# Editing a minibinder against Thiomicrospira dUTP diphosphatase

The target is dUTP diphosphatase from Thiomicrospira, or possibly one domain of it.

Target sequence: MQAKSQIEQVVAMQILLNERTVPNWMAHDLDWDSAILVETAEAIDSTDWKWWKHGETNMANLRVEAVDLLHFLISKALKQYRDSDFVVKTMLELVEHKGPNSLSYVDWLKQVALYTLENKVIKALQALFGLFDRLEMNLTDVHQAYMTKNLLNHYRQERGYKDADGDYLKMIEGEEDNVVFARLVASLGEEVLDIELLRATLFKAMDQAVEKARATNA

The site is mostly helical and mixes hydrophobic, polar and charged side chains. A 65-residue minibinder meets it mainly through helices 2 and 3.

Starting binder sequence: MTDESKAKLIEIARARGGRLTEDDFVSVLKDELYKDSDLTLDEFLAEVDRLQEEFIAEYADIVRR

Backbone model:
Amino acid sequence: MQAKSQIEQVVAMQILLNERTVPNWMAHDLDWDSAILVETAEAIDSTDWKWWKHGETNMANLRVEAVDLLHFLISKALKQYRDSDFVVKTMLELVEHKGPNSLSYVDWLKQVALYTLENKVIKALQALFGLFDRLEMNLTDVHQAYMTKNLLNHYRQERGYKDADGDYLKMIEGEEDNVVFARLVASLGEEVLDIELLRATLFKAMDQAVEKARATNA
Amino acid sequence: MTDESKAKLIEIARARGGRLTEDDFVSVLKDELYKDSDLTLDEFLAEVDRLQEEFIAEYADIVRR
Repeated sequence: MQAKSQIEQVVAMQILLNERTVPNWMAHDLDWDSAILVETAEAIDSTDWKWWKHGETNMANLRVEAVDLLHFLISKALKQYRDSDFVVKTMLELVEHKGPNSLSYVDWLKQVALYTLENKVIKALQALFGLFDRLEMNLTDVHQAYMTKNLLNHYRQERGYKDADGDYLKMIEGEEDNVVFARLVASLGEEVLDIELLRATLFKAMDQAVEKARATNA
Repeated sequence: MTDESKAKLIEIARARGGRLTEDDFVSVLKDELYKDSDLTLDEFLAEVDRLQEEFIAEYADIVRR
């Protein structure tokens, strides 16, 4: 029940984002393959793959890049199958039936790219869930990262994050806005299935946290 | 595989110069074979692979490898 709800919210959010970016996006031949390939390369470049340099994998970037890949792979699947219930059912089965976690970060990413180009989007999604497991991100972690990324950017835009007068409160009682928002997603996200009601609920809770912080310092 | 599913796959192949992908077979076969079945996803995909090979062999004059 919880896993299905989390997947339903992610798929519904992706449909909303795609429609806002390109109205009637299903009628367009958008190049999801190029988006996936570019993101895969960026994710590989977050690892320590370069044999000629000493470096460390940037785990925070790699997790972000893996979540970005989920956006494009869900979109590819939705375009291919034109059946969001099938996509939800498929993702739920992939989450519940994990294979062995034997591949490196780079090898998982190469499988995402390979299956994408072979037009085997279910296997590409399976490889991405293998990567998430290797990153020690369960479905709840993925859902939180996905929803926070998409809804926090929208919240910031609506609350004047980039306004020249600069009154947006980036630090809320000693925590960055993204940490506070992610905690609200974790506590509230699974109780509200309607994505527009979820957004309104999260934005109201975030406004209350900001108002409390301002009142404390006033 | 039903005659309706075969006709859909032939139509797709002809629109693309004989090219079909695994995802085309999944798109066409999910409602016939998976939606109301007891198959797991892995079992469905294995059946798709089998039917894909049979279809390509049967319709080799239309489908490119």

All structures are computed, and every change in binding is a prediction rather than a measurement. Each candidate is made from, and compared with, the parent, meaning the best design so far. Edits always refer to binder residues.

## Helix 3 and the target surface around L94

Candidate 1 carries T21->A + L41->A + F44->S. In the parent, loop residue T21 touches target N119, L41 lies against target T90, E93, L94 and I122, and F44 meets target F86. Predicted affinity is far lower, and no reliable binding mode emerges. Loss of hydrophobic bulk from helix 3 is a plausible cause, though the edits are not separated.

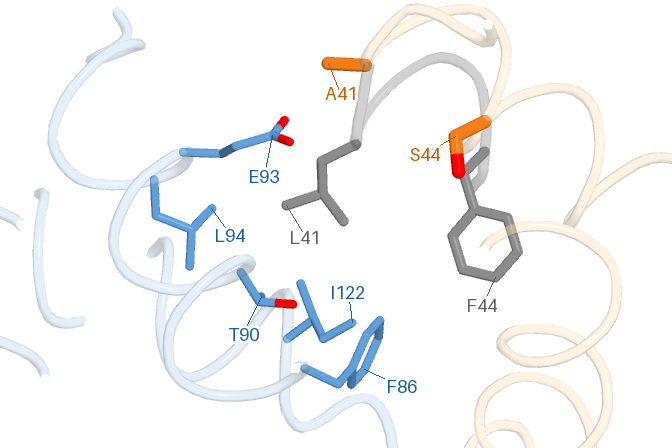
L41->A + F44->S overlaid on the parent's pose near target F86, L94 and I122, with old side chains gray, new ones orange and target residues blue. These views use one predicted model apiece and draw its polar contacts as dashes; the text counts only contacts that most of the models share.

Candidate 2 combines E22->D + L41->G + E58->R. E22 forms a salt bridge with target K120, L41 covers the patch around target L94, and E58 has no lasting target contact. This is a much poorer predicted binder, with an uncertain placement. Glycine removes the leucine side chain and tends to destabilize helices, either of which could contribute.

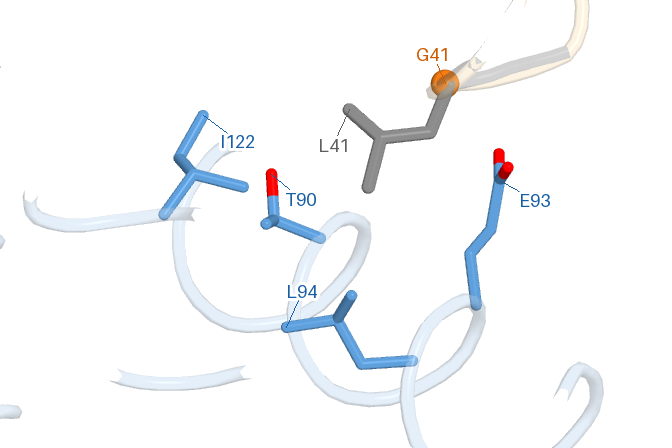
L41->G overlaid on the parent's pose, beside target T90, E93, L94 and I122.

## Helix 2 and the target stretch from Q80 to E93

In candidate 3, E22->R + S27->E + Y34->F, the replaced residues respectively pair with target K120, hydrogen-bond to target Q80, and rest on target F86 and K89 while hydrogen-bonding to E93. The set is predicted to diminish binding sharply, leaving no dependable complex. Arginine may repel K120, and phenylalanine lacks a hydroxyl for E93.

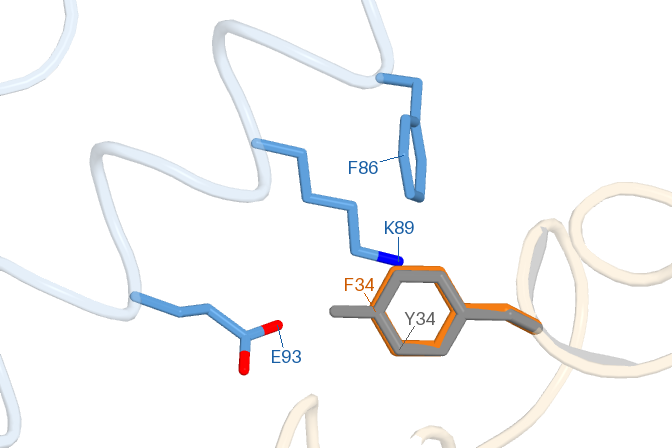
Y34->F superimposed on the parent's pose, with target F86, K89 and E93.

Candidate 4 is E22->R + S27->F + K30->R. Besides the partners of target K120 and Q80, it changes K30, which forms a salt bridge with target D83 and leans on F86. It is far inferior by the score, and its contacts are unresolved. Arginine preserves the charge at position 30, but a ring at 27 may crowd a space suited to serine.

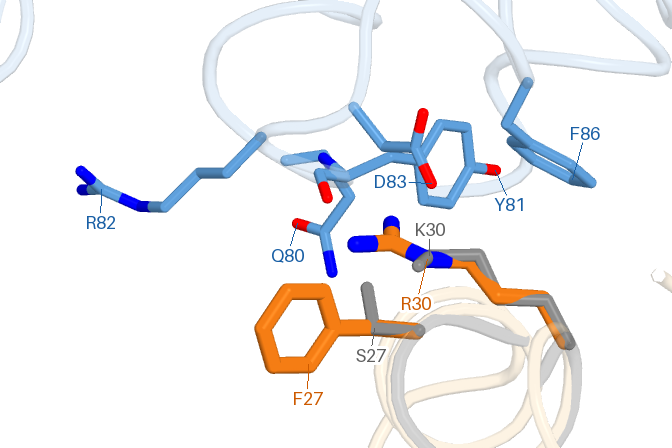
K30->R + S27->F placed on the parent's pose, near target Q80, Y81, D83 and F86.

Candidate 5, S27->L + K30->R + Y34->V, alters the helix 2 residues that make polar contacts with target Q80, D83 and E93. Predicted affinity is much lower, with no trustworthy pose. Neither leucine nor valine can supply side-chain hydrogen bonds, and valine probably covers less of target F86 than tyrosine does.

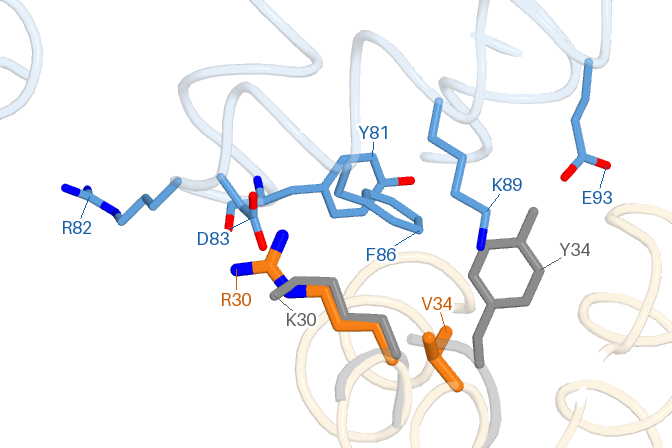
K30->R + Y34->V overlaid on the parent's pose, with target D83, F86, K89 and E93.

Candidate 6 introduces K30->E + F44->Y + L45->M. K30 pairs with target D83, both K30 and F44 touch target F86, and L45 contacts target I122. The result is a far poorer predicted binder that cannot be placed reliably. Reversing the charge beside D83 is a likely liability, although the helix 3 edits may also matter.

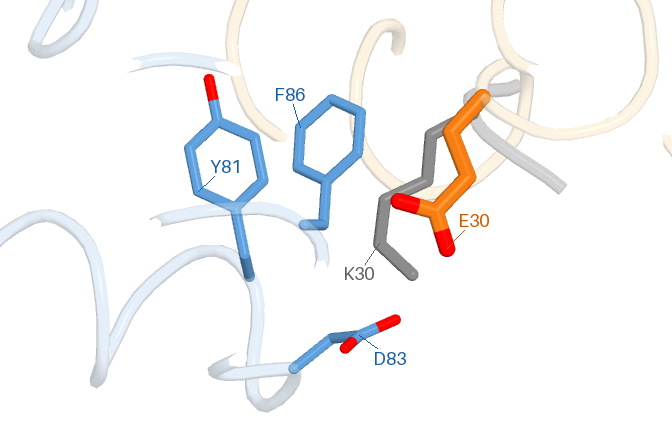
K30->E beside target Y81, D83 and F86.

Candidate 7 contains D23->E + S27->D + K35->T. D23 hydrogen-bonds with target Q80, Y81, N119 and V121, partly through its backbone. S27 also bonds to Q80, while K35 only grazes target K89. These edits are predicted to diminish binding greatly, and no clear pose remains. The longer glutamate may not fit the network around position 23, and aspartate at 27 cannot donate a hydrogen bond as serine's hydroxyl does.

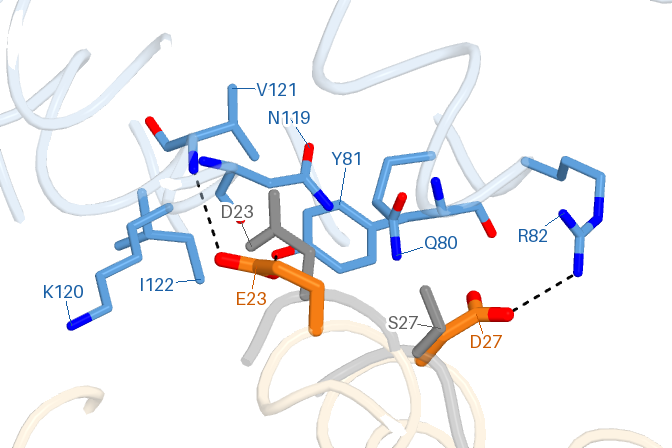
D23->E + S27->D among target Q80, Y81, N119, K120 and V121.

## Contacts around target K120 and Q80

Candidate 8 makes the edits E11->A + E22->Q + E53->A. Of these glutamates, only E22 steadily contacts the target, through its salt bridge to K120. Predicted affinity is far higher, and this candidate becomes the parent. Q22 still lies against K120 without the salt bridge, neither alanine engages the target, and binder K30 gains packing against target D83. Reducing the binder's negative charge may help, but this comparison cannot apportion the credit.

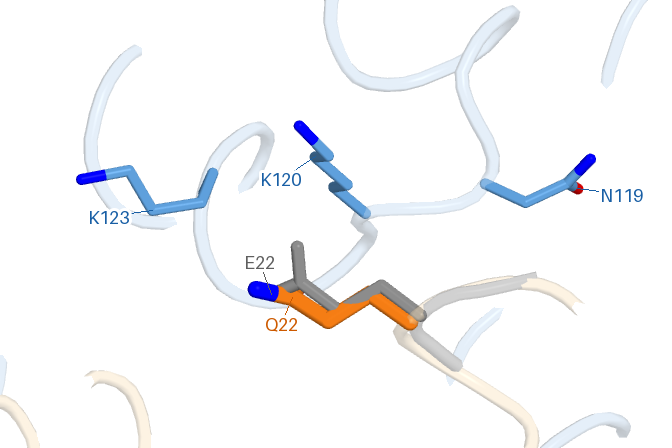
E22->Q with target N119, K120 and K123.

Candidate 9 applies A11->E + Q22->E + L39->M. Q22 touches target K120, whereas A11 and L39 have no persistent target partners. By the score it is far inferior. The salt bridge to K120 returns, and another appears between binder K35 and target D83, so added ion pairs do not guarantee better predicted binding. The contacts leave the decline unexplained.

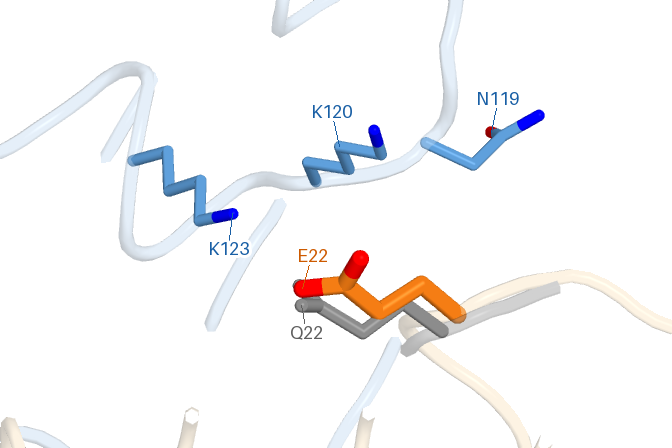
Q22->E near target N119, K120 and K123.

Candidate 10 has the single edit S27->I, at the serine that hydrogen-bonds to the backbone and side chain of target Q80. It is a much poorer predicted binder. Isoleucine rests on target Y81 instead, binder D23 changes how it bonds to Q80, and binder T21 and Q22 lose contact with target N119 and K120. The larger, nonpolar side chain appears to cost hydrogen bonds and also shift the start of helix 2.

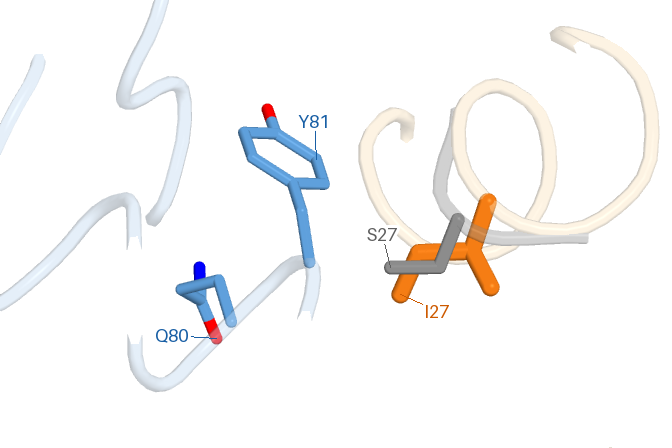
S27->I beside target Q80 and Y81.

Candidate 11, Q22->E + K30->M + L41->H, changes the residues facing target K120, the D83 and F86 pair, and the L94 patch. Predicted affinity falls steeply, and the binding mode is undetermined. Methionine cannot form the salt bridge to D83, and histidine is probably too polar to replace leucine, but neither edit is tested alone.

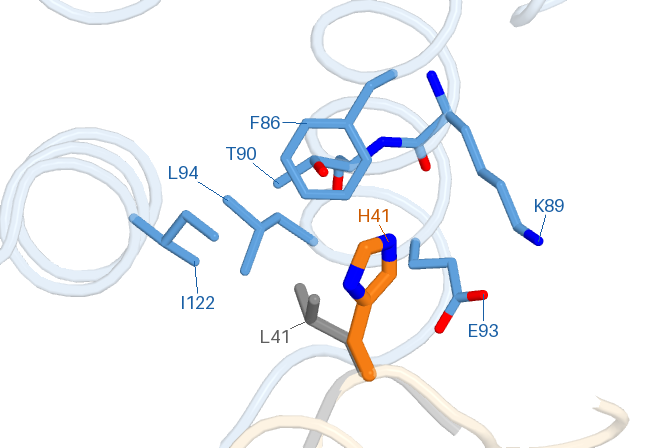
L41->H superimposed on the parent's pose, near target T90, E93, L94 and I122.

Candidate 12 makes Q22->E alone, replacing the glutamine that lies against target K120. The edit is predicted to diminish binding greatly. The salt bridge to K120 re-forms, while binder K30 loses its packing against target D83. This isolates position 22 and suggests that glutamine contributes substantially to the gain in candidate 8, although the local contacts do not show why the neutral amide is preferred.

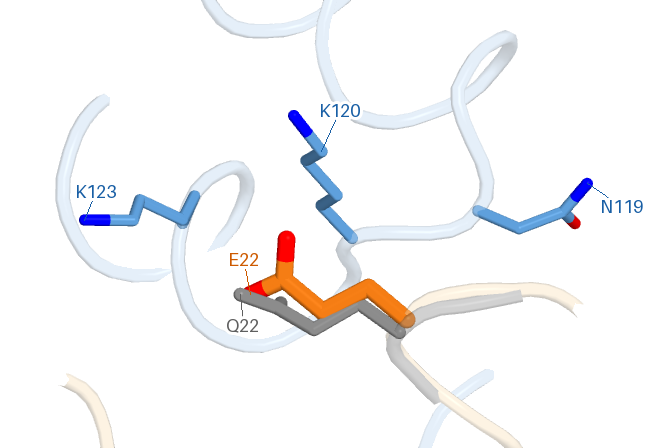
Q22->E shown with target N119, K120 and K123.

Candidate 13 combines K6->A + S27->L + Y34->F. K6 has no regular target contact, S27 bonds to target Q80, and Y34 engages target F86, K89 and E93. Predicted affinity is far lower. L27 trades the Q80 bonds for contact with target Y81. F34 retains the ring packing and makes a backbone hydrogen bond to K89, but loses the bond to E93. By analogy with isoleucine, leucine at 27 could account for much of the loss.

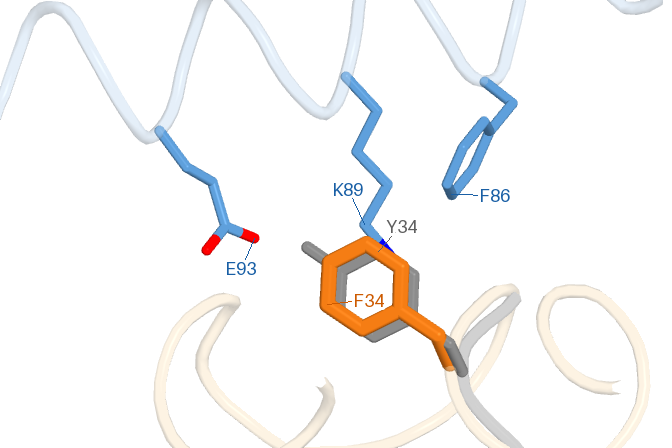
Y34->F against target F86, K89 and E93.

Candidate 14, S27->T, again replaces the serine bonded to target Q80. Predicted affinity is essentially unchanged, and the parent keeps serine. Threonine makes the same hydrogen bonds to Q80. Since it is branched like isoleucine, the contrast suggests that small size and a hydroxyl are what this position requires.

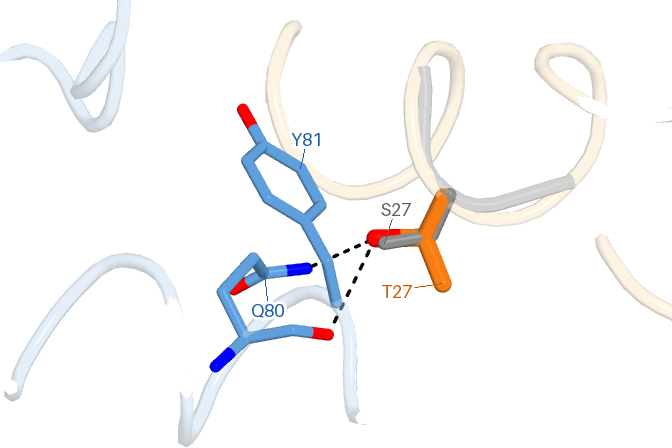
S27->T next to target Q80 and Y81.

## Helix 3 and target I122

Candidate 15 makes L45->A, at a leucine in contact with target I122. It is far inferior by the score and yields no convincing complex. Alanine is probably too short to maintain this hydrophobic contact, and the leucine may also support the binder's own fold.

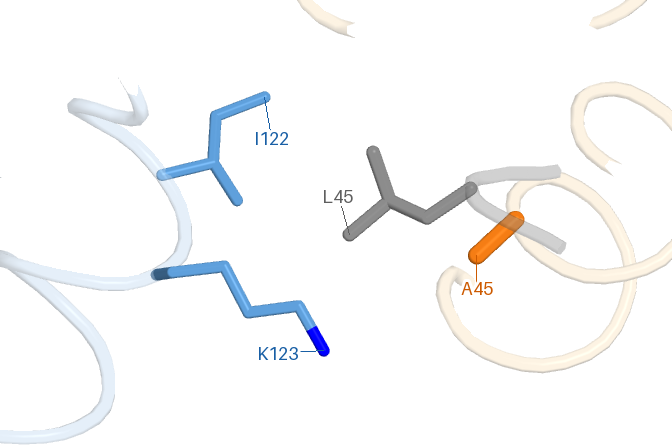
L45->A near target I122 and K123.

Candidate 16 makes I56->A, farther along helix 3, where isoleucine has no sustained target contact. The edit is predicted to boost binding and is carried into the new parent. Alanine does not engage the target either, so the contacts offer no explanation. An indirect effect on how the binder's helices sit together is possible.

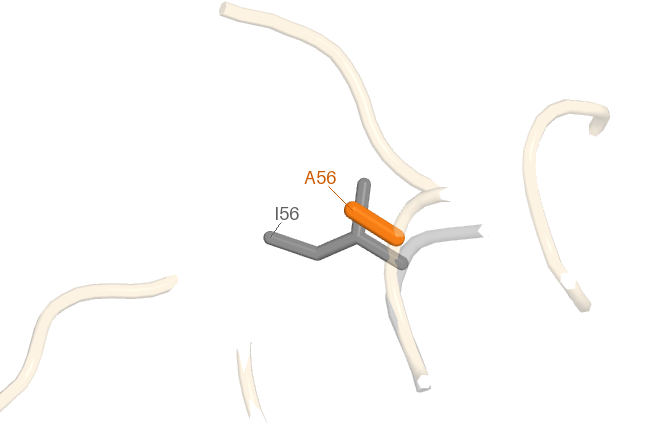
I56->A, with no target residue near enough to be drawn.

Candidate 17 applies L45->A to this parent, in which L45 still meets target I122. It is a much poorer predicted binder, again without a reliable pose. The same result in both backgrounds supports a need for hydrophobic bulk at position 45.

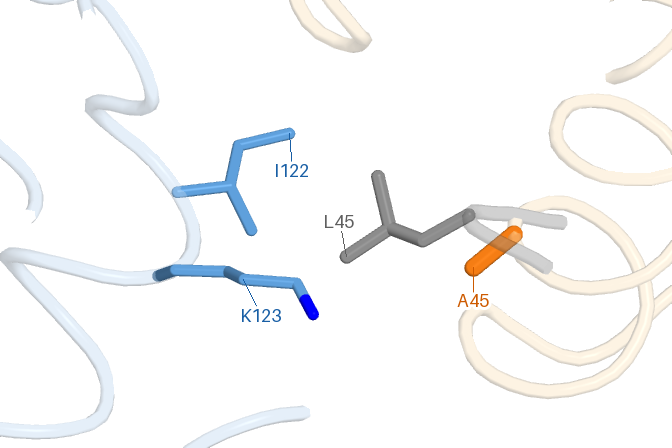
L45->A shown with target I122 and K123.

## Helix 2 and the adjoining loop

Candidate 18 carries S27->R + K30->L + K35->A. In the parent, S27 bonds to target Q80, K30 contacts target D83 and F86, and the backbone of K35 hydrogen-bonds to target K89. Predicted affinity is far lower, and no credible arrangement is found. Arginine is probably too large at 27, and leucine cannot pair with D83, though the individual effects are unknown.

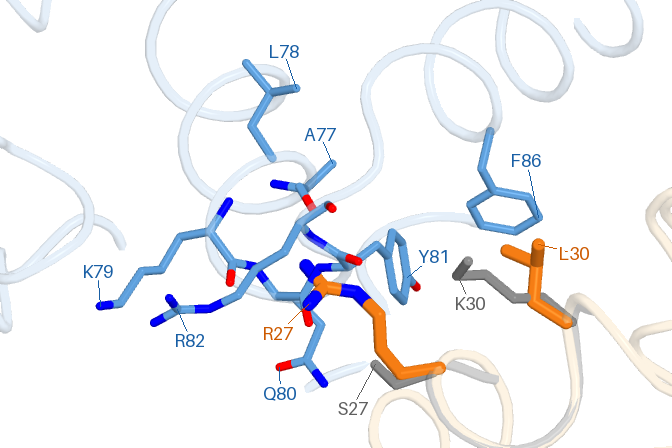
K30->L + S27->R overlaid on the parent's pose, near target Q80, Y81, R82 and F86.

## The whole interface

The best design is candidate 16, which carries E11->A + E22->Q + E53->A + I56->A. Its predicted affinity is far higher than that of the starting design, and its interface is modelled with confidence.

Final binder sequence: MTDESKAKLIAIARARGGRLTQDDFVSVLKDELYKDSDLTLDEFLAEVDRLQAEFAAEYADIVRR

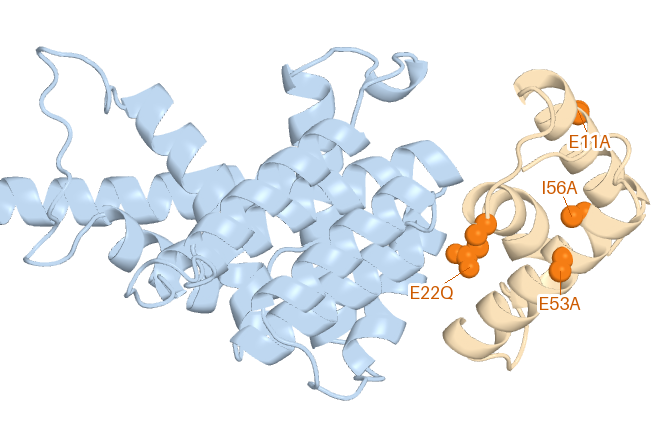
The final complex, with the target pale blue, the binder pale orange and the side chains that differ from the start as orange spheres.

The predictions favor a binder that combines closely fitted polar contacts on helix 2 with hydrophobic contacts on helix 3. Single edits give the firmest guidance: glutamine rather than glutamate at 22 beside target K120, serine or threonine at 27 for target Q80, and leucine rather than alanine at 45 against target I122. Away from the interface, alanine is preferred to isoleucine at 56.

Combined edits and modelled contacts suggest, less directly, keeping the short acidic D23 in its hydrogen-bond network, the positive K30 beside target D83, the aromatic Y34 over target F86 and K89, and the hydrophobic L41 on the L94 patch. Binder V26, never edited, adds packing against target Y81, F86 and I122. The predictions disfavor bulky or nonpolar residues at 27, shortening the interface leucines, and restoring a negative charge at 22, even though it forms a salt bridge.